# Changing a minibinder against an NYN domain-containing protein

The target is an NYN domain-containing protein from the Microgenomates group.

Target sequence: METVQFTNMEKAKSKVYIDGANMFYTQKSLGWFIDFKKLRNFLEKKWDITGIKYYTGVKENDDKMASFLKYLDHLEIEPVTKPLKRIKNSGTLIYKSNFDVEMTMDILMERQSYDICILFSGDSDFHALVEKLHDFGKKIIVFSTRKMISWELKLDVNRYFFLEDLKDMIKKTSARRRSRVKLDIA

Starting binder sequence: MTEDEKLAEEQFDDAVDIIVKIIKKNGYDIYAVLGIVRDYFKEEYPNITEKLLNLLLRRYKEALKQ

Backbone model:
Amino acid sequence: METVQFTNMEKAKSKVYIDGANMFYTQKSLGWFIDFKKLRNFLEKKWDITGIKYYTGVKENDDKMASFLKYLDHLEIEPVTKPLKRIKNSGTLIYKSNFDVEMTMDILMERQSYDICILFSGDSDFHALVEKLHDFGKKIIVFSTRKMISWELKLDVNRYFFLEDLKDMIKKTSARRRSRVKLDIA
Amino acid sequence: MTEDEKLAEEQFDDAVDIIVKIIKKNGYDIYAVLGIVRDYFKEEYPNITEKLLNLLLRRYKEALKQ
Repeated sequence: METVQFTNMEKAKSKVYIDGANMFYTQKSLGWFIDFKKLRNFLEKKWDITGIKYYTGVKENDDKMASFLKYLDHLEIEPVTKPLKRIKNSGTLIYKSNFDVEMTMDILMERQSYDICILFSGDSDFHALVEKLHDFGKKIIVFSTRKMISWELKLDVNRYFFLEDLKDMIKKTSARRRSRVKLDIA
Repeated sequence: MTEDEKLAEEQFDDAVDIIVKIIKKNGYDIYAVLGIVRDYFKEEYPNITEKLLNLLLRRYKEALKQ
């Protein structure tokens, strides 16, 4: 147990990689929507955020998704997109919604820009990435839910957060204003 | 080969084994993944893109023999 006080210490450089499909299903499971401005503020209080990428497939004429991506861009959350593809049954359909290859490449190719990789996904596909990042002297932090986090990630990552525990800090609020900010011990 | 291309190749080589594991675990079409990798590198690293694709394909084929 450690008591944290605010000091002039430099916060660790961290880059955030958000699996958009995972985030969508997370919000459905939680029953509430994440306020991405509050999420960015939460992350910036803890770490020196050098960038945030949000990965999602898009389909033609999806005006709601287009508006959401513009909103993210205004928050300096970089949308990384590709078209959703309908692949006729000759192989696999697995590819059209998954960004695990692209995220893996971005995380490893961009590693000089951070000391900490912050990953919003509980998918066990990223387990081998954890070991590689540790070999390079990087730390990895995972945000997920208790239901969705793989046991492999939970065992090996440097730290993990459960989004359901952060509700008061990151939930999209109704018209009523929040009354105060609460300081947390890290 | 430029120093930037050499660094990119080294960094991609570090990622290749992880990408192969992802392909095998999920049953992805190797040629679809090669297309992703081509698009990733072709604008910035046009002179080594085919080399990187061949590296991934070779490692994938080797992993299938295991």

All structures and outcomes here are computed predictions, unverified by measurement.

## Mutant 1

Q: Is the predicted effect of Q11→F/A15→V/K21→A/Y31→D on the binder's affinity positive, negative, or null?

A: Strongly negative. In the starting binder, Q11 rests against target M109, A15 and K21 graze target L108 and A128, and Y31 makes no lasting contact. The mutant cannot be placed reliably, so no single change can be blamed. The starting design remains the current lead.

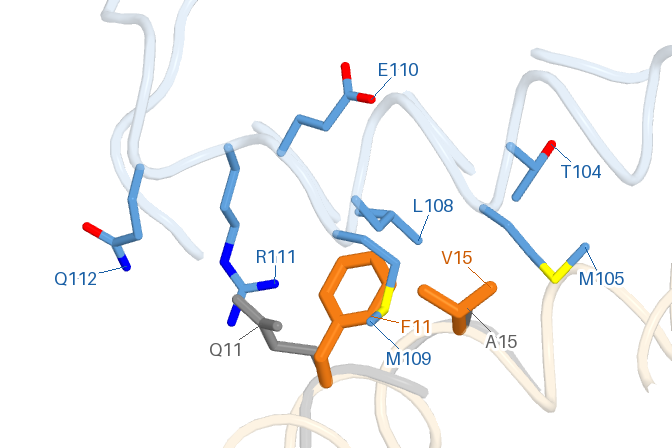
Q11→F/A15→V overlaid on the earlier pose near target L108, M109 and R111, with old side chains gray, new ones orange and target residues blue. Here and below, any dashes link polar atoms that lie close in one sampled model; some don't hold up in repeat predictions, and the text doesn't count them.

## Mutant 2

Q: Is my colleague right that I22→Y is predicted to bind more poorly than the current lead?

A: Yes, much more poorly. I22, on the binder's first helix, lies against target D100, and with tyrosine no convincing complex forms. The site probably lacks room for the ring.

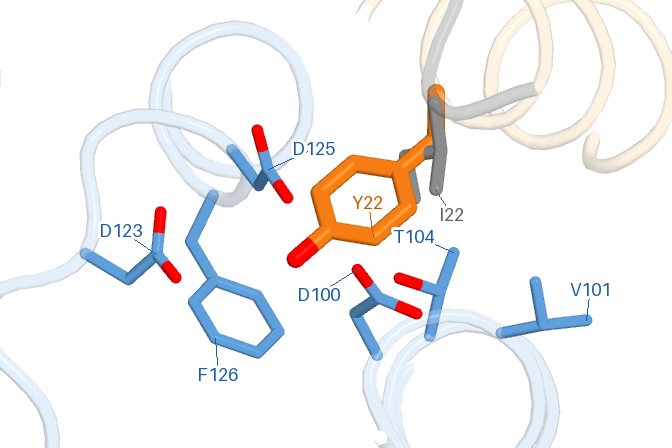
I22→Y overlaid on the earlier pose near target D100, T104 and D125.

## Mutant 3

Q: In the model, does Q11→F tighten or loosen the complex?

A: It tightens it. On the first helix, glutamine meets only target M109, whereas phenylalanine also reaches target R111 and Q112. The ring plausibly buries more of the methionine and the nonpolar stems of its neighbours. This mutant becomes the current lead.

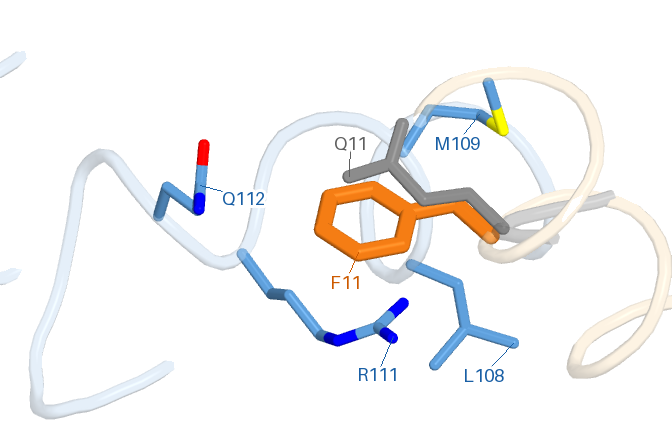
Q11→F beside target M109, R111 and Q112.

## Mutant 4

Q: Is the expected effect of K21→A/D39→K on affinity positive, negative, or null?

A: Null. Binder K21 only brushes target A128, and position 39 stays clear of the target. Elsewhere, binder D14 loses its salt bridge to target R111, perhaps offset by new packing against target V101, T104 and L108. Neither change is kept.

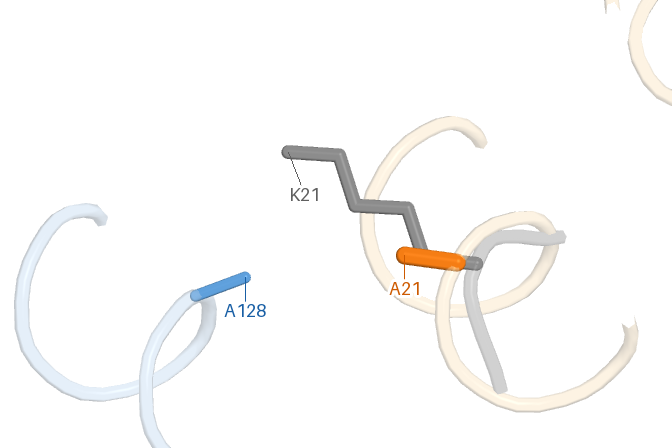
K21→A beside target A128.

## Mutant 5

Q: My colleague expects F12→L/E44→K to bind more poorly than the current lead. Does the model agree?

A: Yes, by a wide margin. Binder F12 covers target M105, while the smaller leucine merely skims target M109. The new K44 forms a salt bridge with target E110 but approaches the like-charged target K53. The binder shifts, and its F11 leaves target M109. Either change could be responsible.

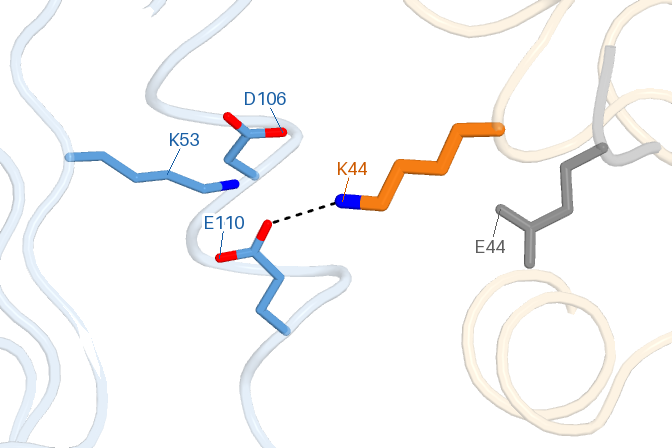
E44→K with target K53, D106 and E110.

## Mutant 6

Q: Does L7→N/Y28→W tighten or loosen the modelled complex?

A: It loosens it. Y28, in a binder loop, hydrogen-bonds to target N98 and D100. Tryptophan lacks the hydroxyl and only leans on N98. That seems the likelier cause, since binder L7 hardly reaches target Q112, but the changes are not separated.

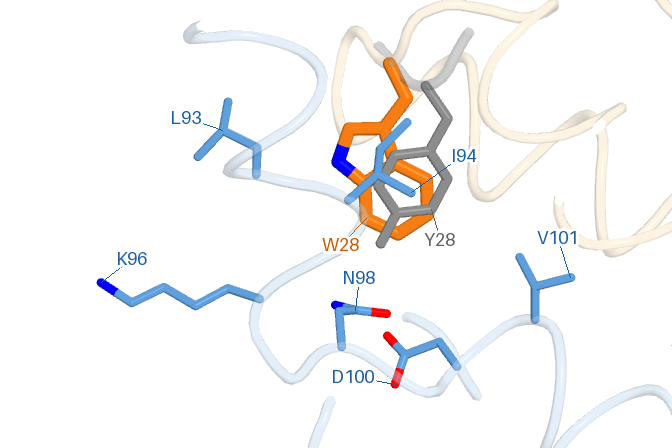
Y28→W beside target N98 and D100.

## Mutant 7

Q: Is the computed effect of F11→Y/K25→P/Y40→H/F41→M on affinity positive, negative, or null?

A: Strongly negative. Binder F11, Y40 and F41 surround target M109, and binder K25 pairs with target D125. No dependable pose remains. Disturbing the aromatic cluster, removing the charge or straining the first helix with proline could each contribute.

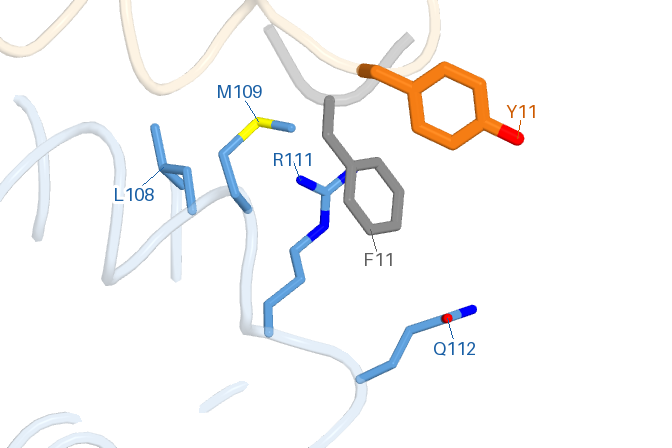
F11→Y overlaid on the earlier pose near target M109, R111 and Q112.

## Mutant 8

Q: Is it true, as my colleague thinks, that A8→E/I22→Q/K25→L/Y40→D lowers predicted affinity?

A: Yes, greatly. In the current lead, A8 grazes target M109, while I22, K25 and Y40 meet target D100, D125 and D106, respectively. The mutant finds no clear placement. Adding acids and removing a lysine probably suits this acidic surface badly, as does losing nonpolar packing.

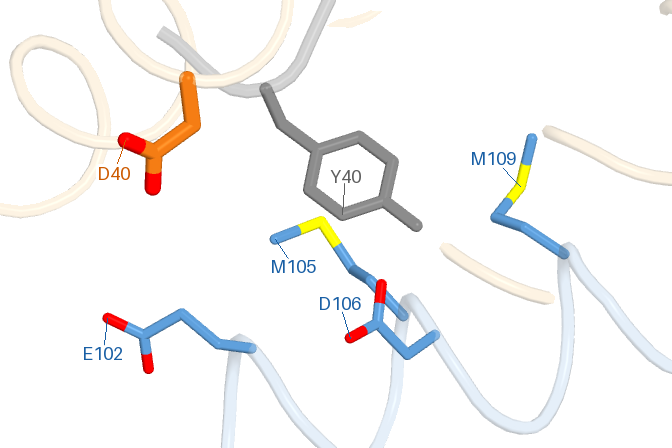
Y40→D overlaid on the earlier pose near target E102, M105 and D106.

## Mutant 9

Q: In the model, does E44→K alone tighten or loosen the complex?

A: It loosens it. Unlike glutamate, lysine on the second helix reaches target M109, but binder F11 trades target R111 and Q112 for M105. These contacts do not clearly explain the decline. It is milder than in mutant 5, suggesting that F12→L adds harm there.

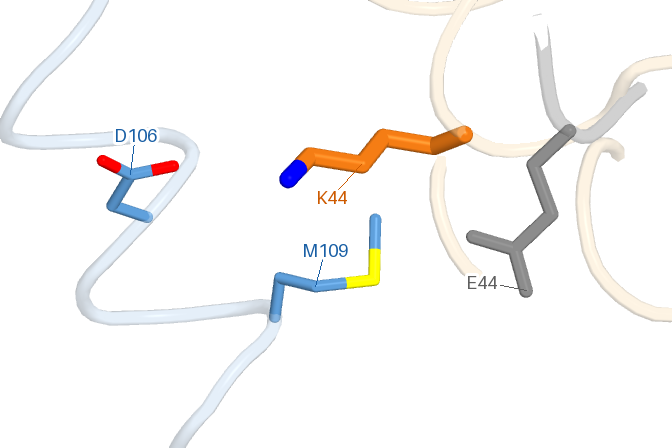
E44→K near target D106 and M109, with the old binder overlaid on the new pose.

## Mutant 10

Q: Is the predicted effect of I18→L/K21→W/I36→L/Y40→I on affinity positive, negative, or null?

A: Strongly negative. Binder I18 nestles among target T104, A128, L129 and K132, with binder K21 at the rim. Binder I36 meets target E102, and binder Y40 hydrogen-bonds to target D106. The mutant's placement is uncertain, so altered shapes, added bulk and the missing tyrosine all remain suspects.

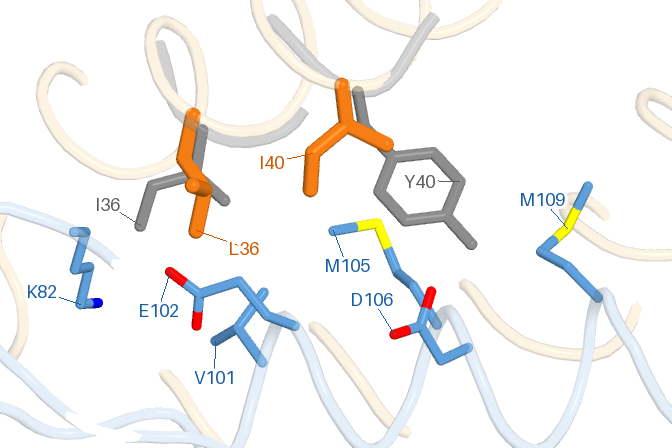
Y40→I/I36→L overlaid on the earlier pose near target E102, M105 and D106.

## Mutant 11

Q: Is my colleague right to expect weaker binding from Y28→S/F41→W?

A: Yes, predicted binding is far weaker. Serine is probably too short to reach target N98 and D100 as tyrosine does, and tryptophan may crowd target M109 where phenylalanine fits. Without a trustworthy pose, both ideas remain conjecture.

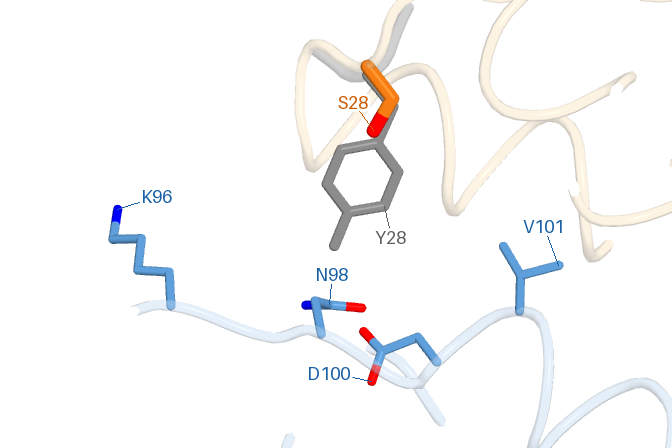
Y28→S beside target N98 and D100.

## Mutant 12

Q: Does Y45→F tighten or loosen the computed complex?

A: It loosens it. Neither ring at this loop position touches the target consistently, yet binder Y40 loses target M109 and binder F11 loses target Q112. Removing the hydroxyl seems to act indirectly.

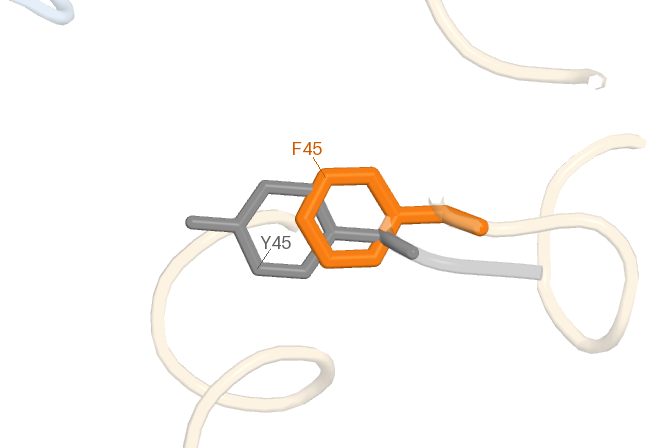
Y45→F, with no target residue close enough to draw.

## Mutant 13

Q: Is the modelled effect of A8→I/K25→R on affinity positive, negative, or null?

A: Strongly negative. Binder K25 hydrogen-bonds to target S124 and pairs with target D125. Arginine keeps the charge but alters the geometry, while isoleucine may crowd target M109, which alanine only skims. No reliable complex emerges to distinguish these possibilities.

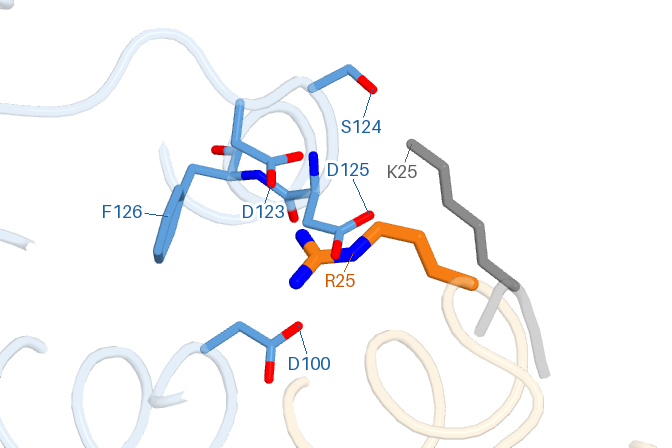
K25→R overlaid on the earlier pose near target S124 and D125.

## Mutant 14

Q: My colleague thinks T49→S binds more poorly than the current lead. Is that the prediction?

A: Yes, far more poorly. T49 sits in a binder loop without a stable target contact, yet serine leaves the complex ill-defined. The contacts do not explain this, though threonine may support the binder's fold.

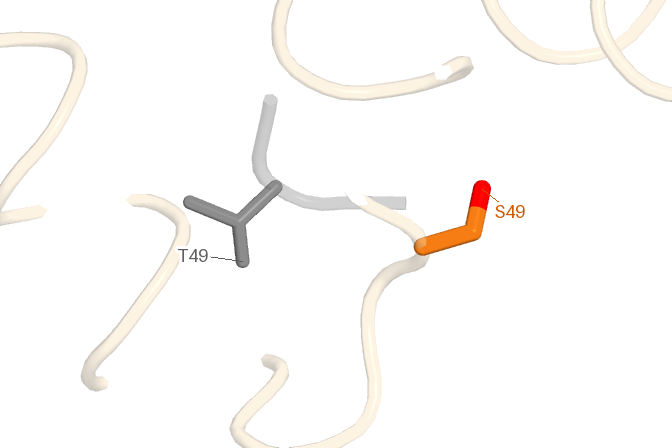
T49→S overlaid on the earlier pose, with no target residue nearby.

## Mutant 15

Q: In the model, does E44→K/Y45→F tighten or loosen the complex?

A: It tightens it, although each change alone loosens it. Both positions, previously off the interface, now press on target M109. Binder F11 moves from target R111 and Q112 to M105 and L108, and binder Y40 gains a hydrogen bond to the backbone of target M105. Together the changes seem to enclose the methionine better. This mutant becomes the current lead.

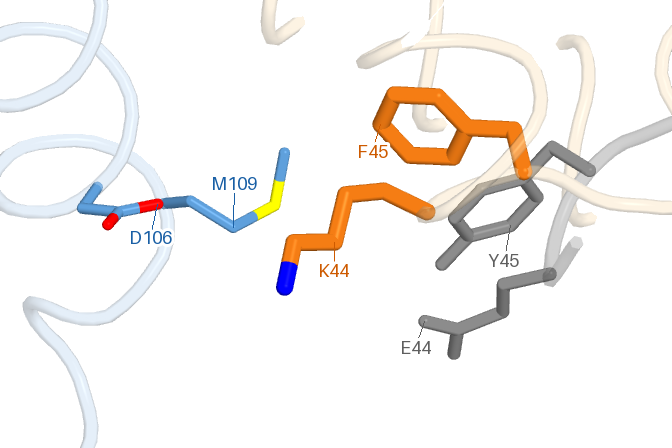
E44→K/Y45→F near target D106 and M109, with the old binder overlaid on the new pose.

## Mutant 16

Q: Is the expected effect of K21→A/G27→D on affinity positive, negative, or null?

A: Null. Alanine again gives up only a glancing touch on target A128, and binder loop position 27 engages the target with neither residue. The current lead stays.

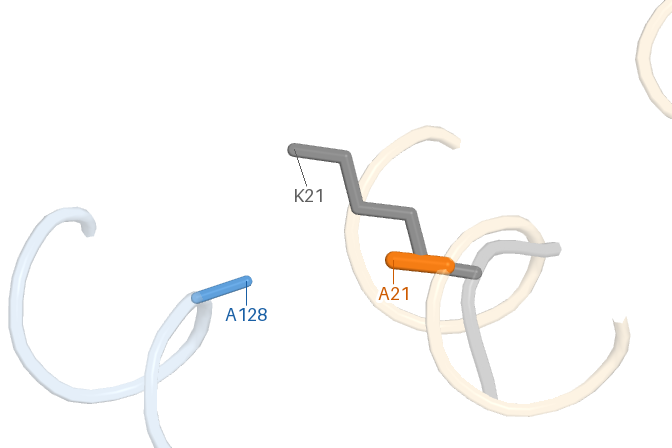
K21→A beside target A128.

## Mutant 17

Q: Is my colleague right that A15→V/V16→K/N47→K/Y60→F is predicted to bind more poorly than the current lead?

A: No, it is predicted to bind more strongly. On the first helix, V15 settles against target L108, which alanine scarcely reaches. Binder D14 gains contact with target K132, while binder I18 loses target L129. The other changed residues stay off the interface, so valine filling a gap is a plausible cause, though no mutant isolates it. All four changes are kept.

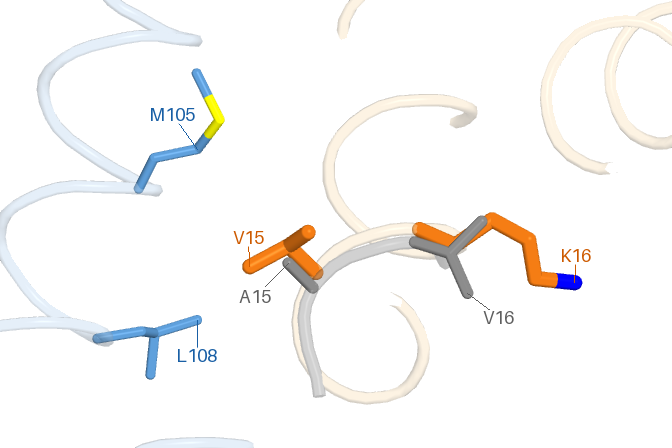
A15→V/V16→K with target M105 and L108.

## What this target wants

The best design is mutant 17, which carries Q11→F/A15→V/V16→K/E44→K/Y45→F/N47→K/Y60→F and is predicted to bind far better than the start.

Final binder sequence: MTEDEKLAEEFFDDVKDIIVKIIKKNGYDIYAVLGIVRDYFKEKFPKITEKLLNLLLRRFKEALKQ

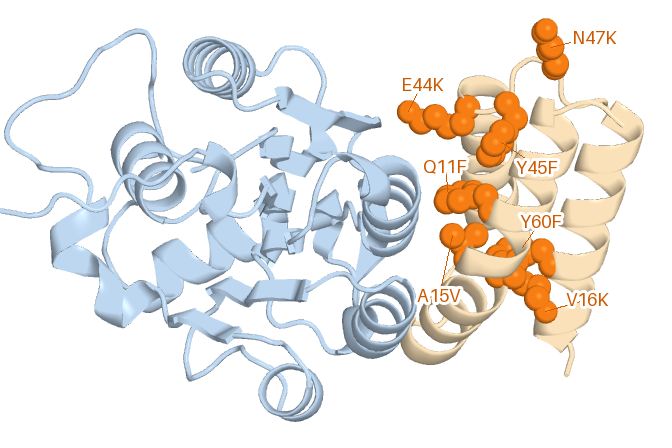
The final complex, with the target pale blue, the binder pale orange and side chains that differ from the start as orange spheres.

The predictions favor nonpolar cover for target M105, L108 and M109: binder F11 and Y40, K44 and F45 as a pair, and probably V15. Branched aliphatic residues at binder positions 18, 19, 22, 33 and 36 extend the packing. Around it, the predictions favor keeping an acid at binder 14 for target R111 and K132, lysine at 25 and asparagine at 26 for target D125, and tyrosines at 28 and 40 to hydrogen-bond with target N98, D100 and D106.

They disfavor I22→Y, T49→S, and either E44→K or Y45→F alone. Replacing binder F12, I18, K25, Y28, I36, Y40 or F41 also looks risky, though each is tested only alongside other changes.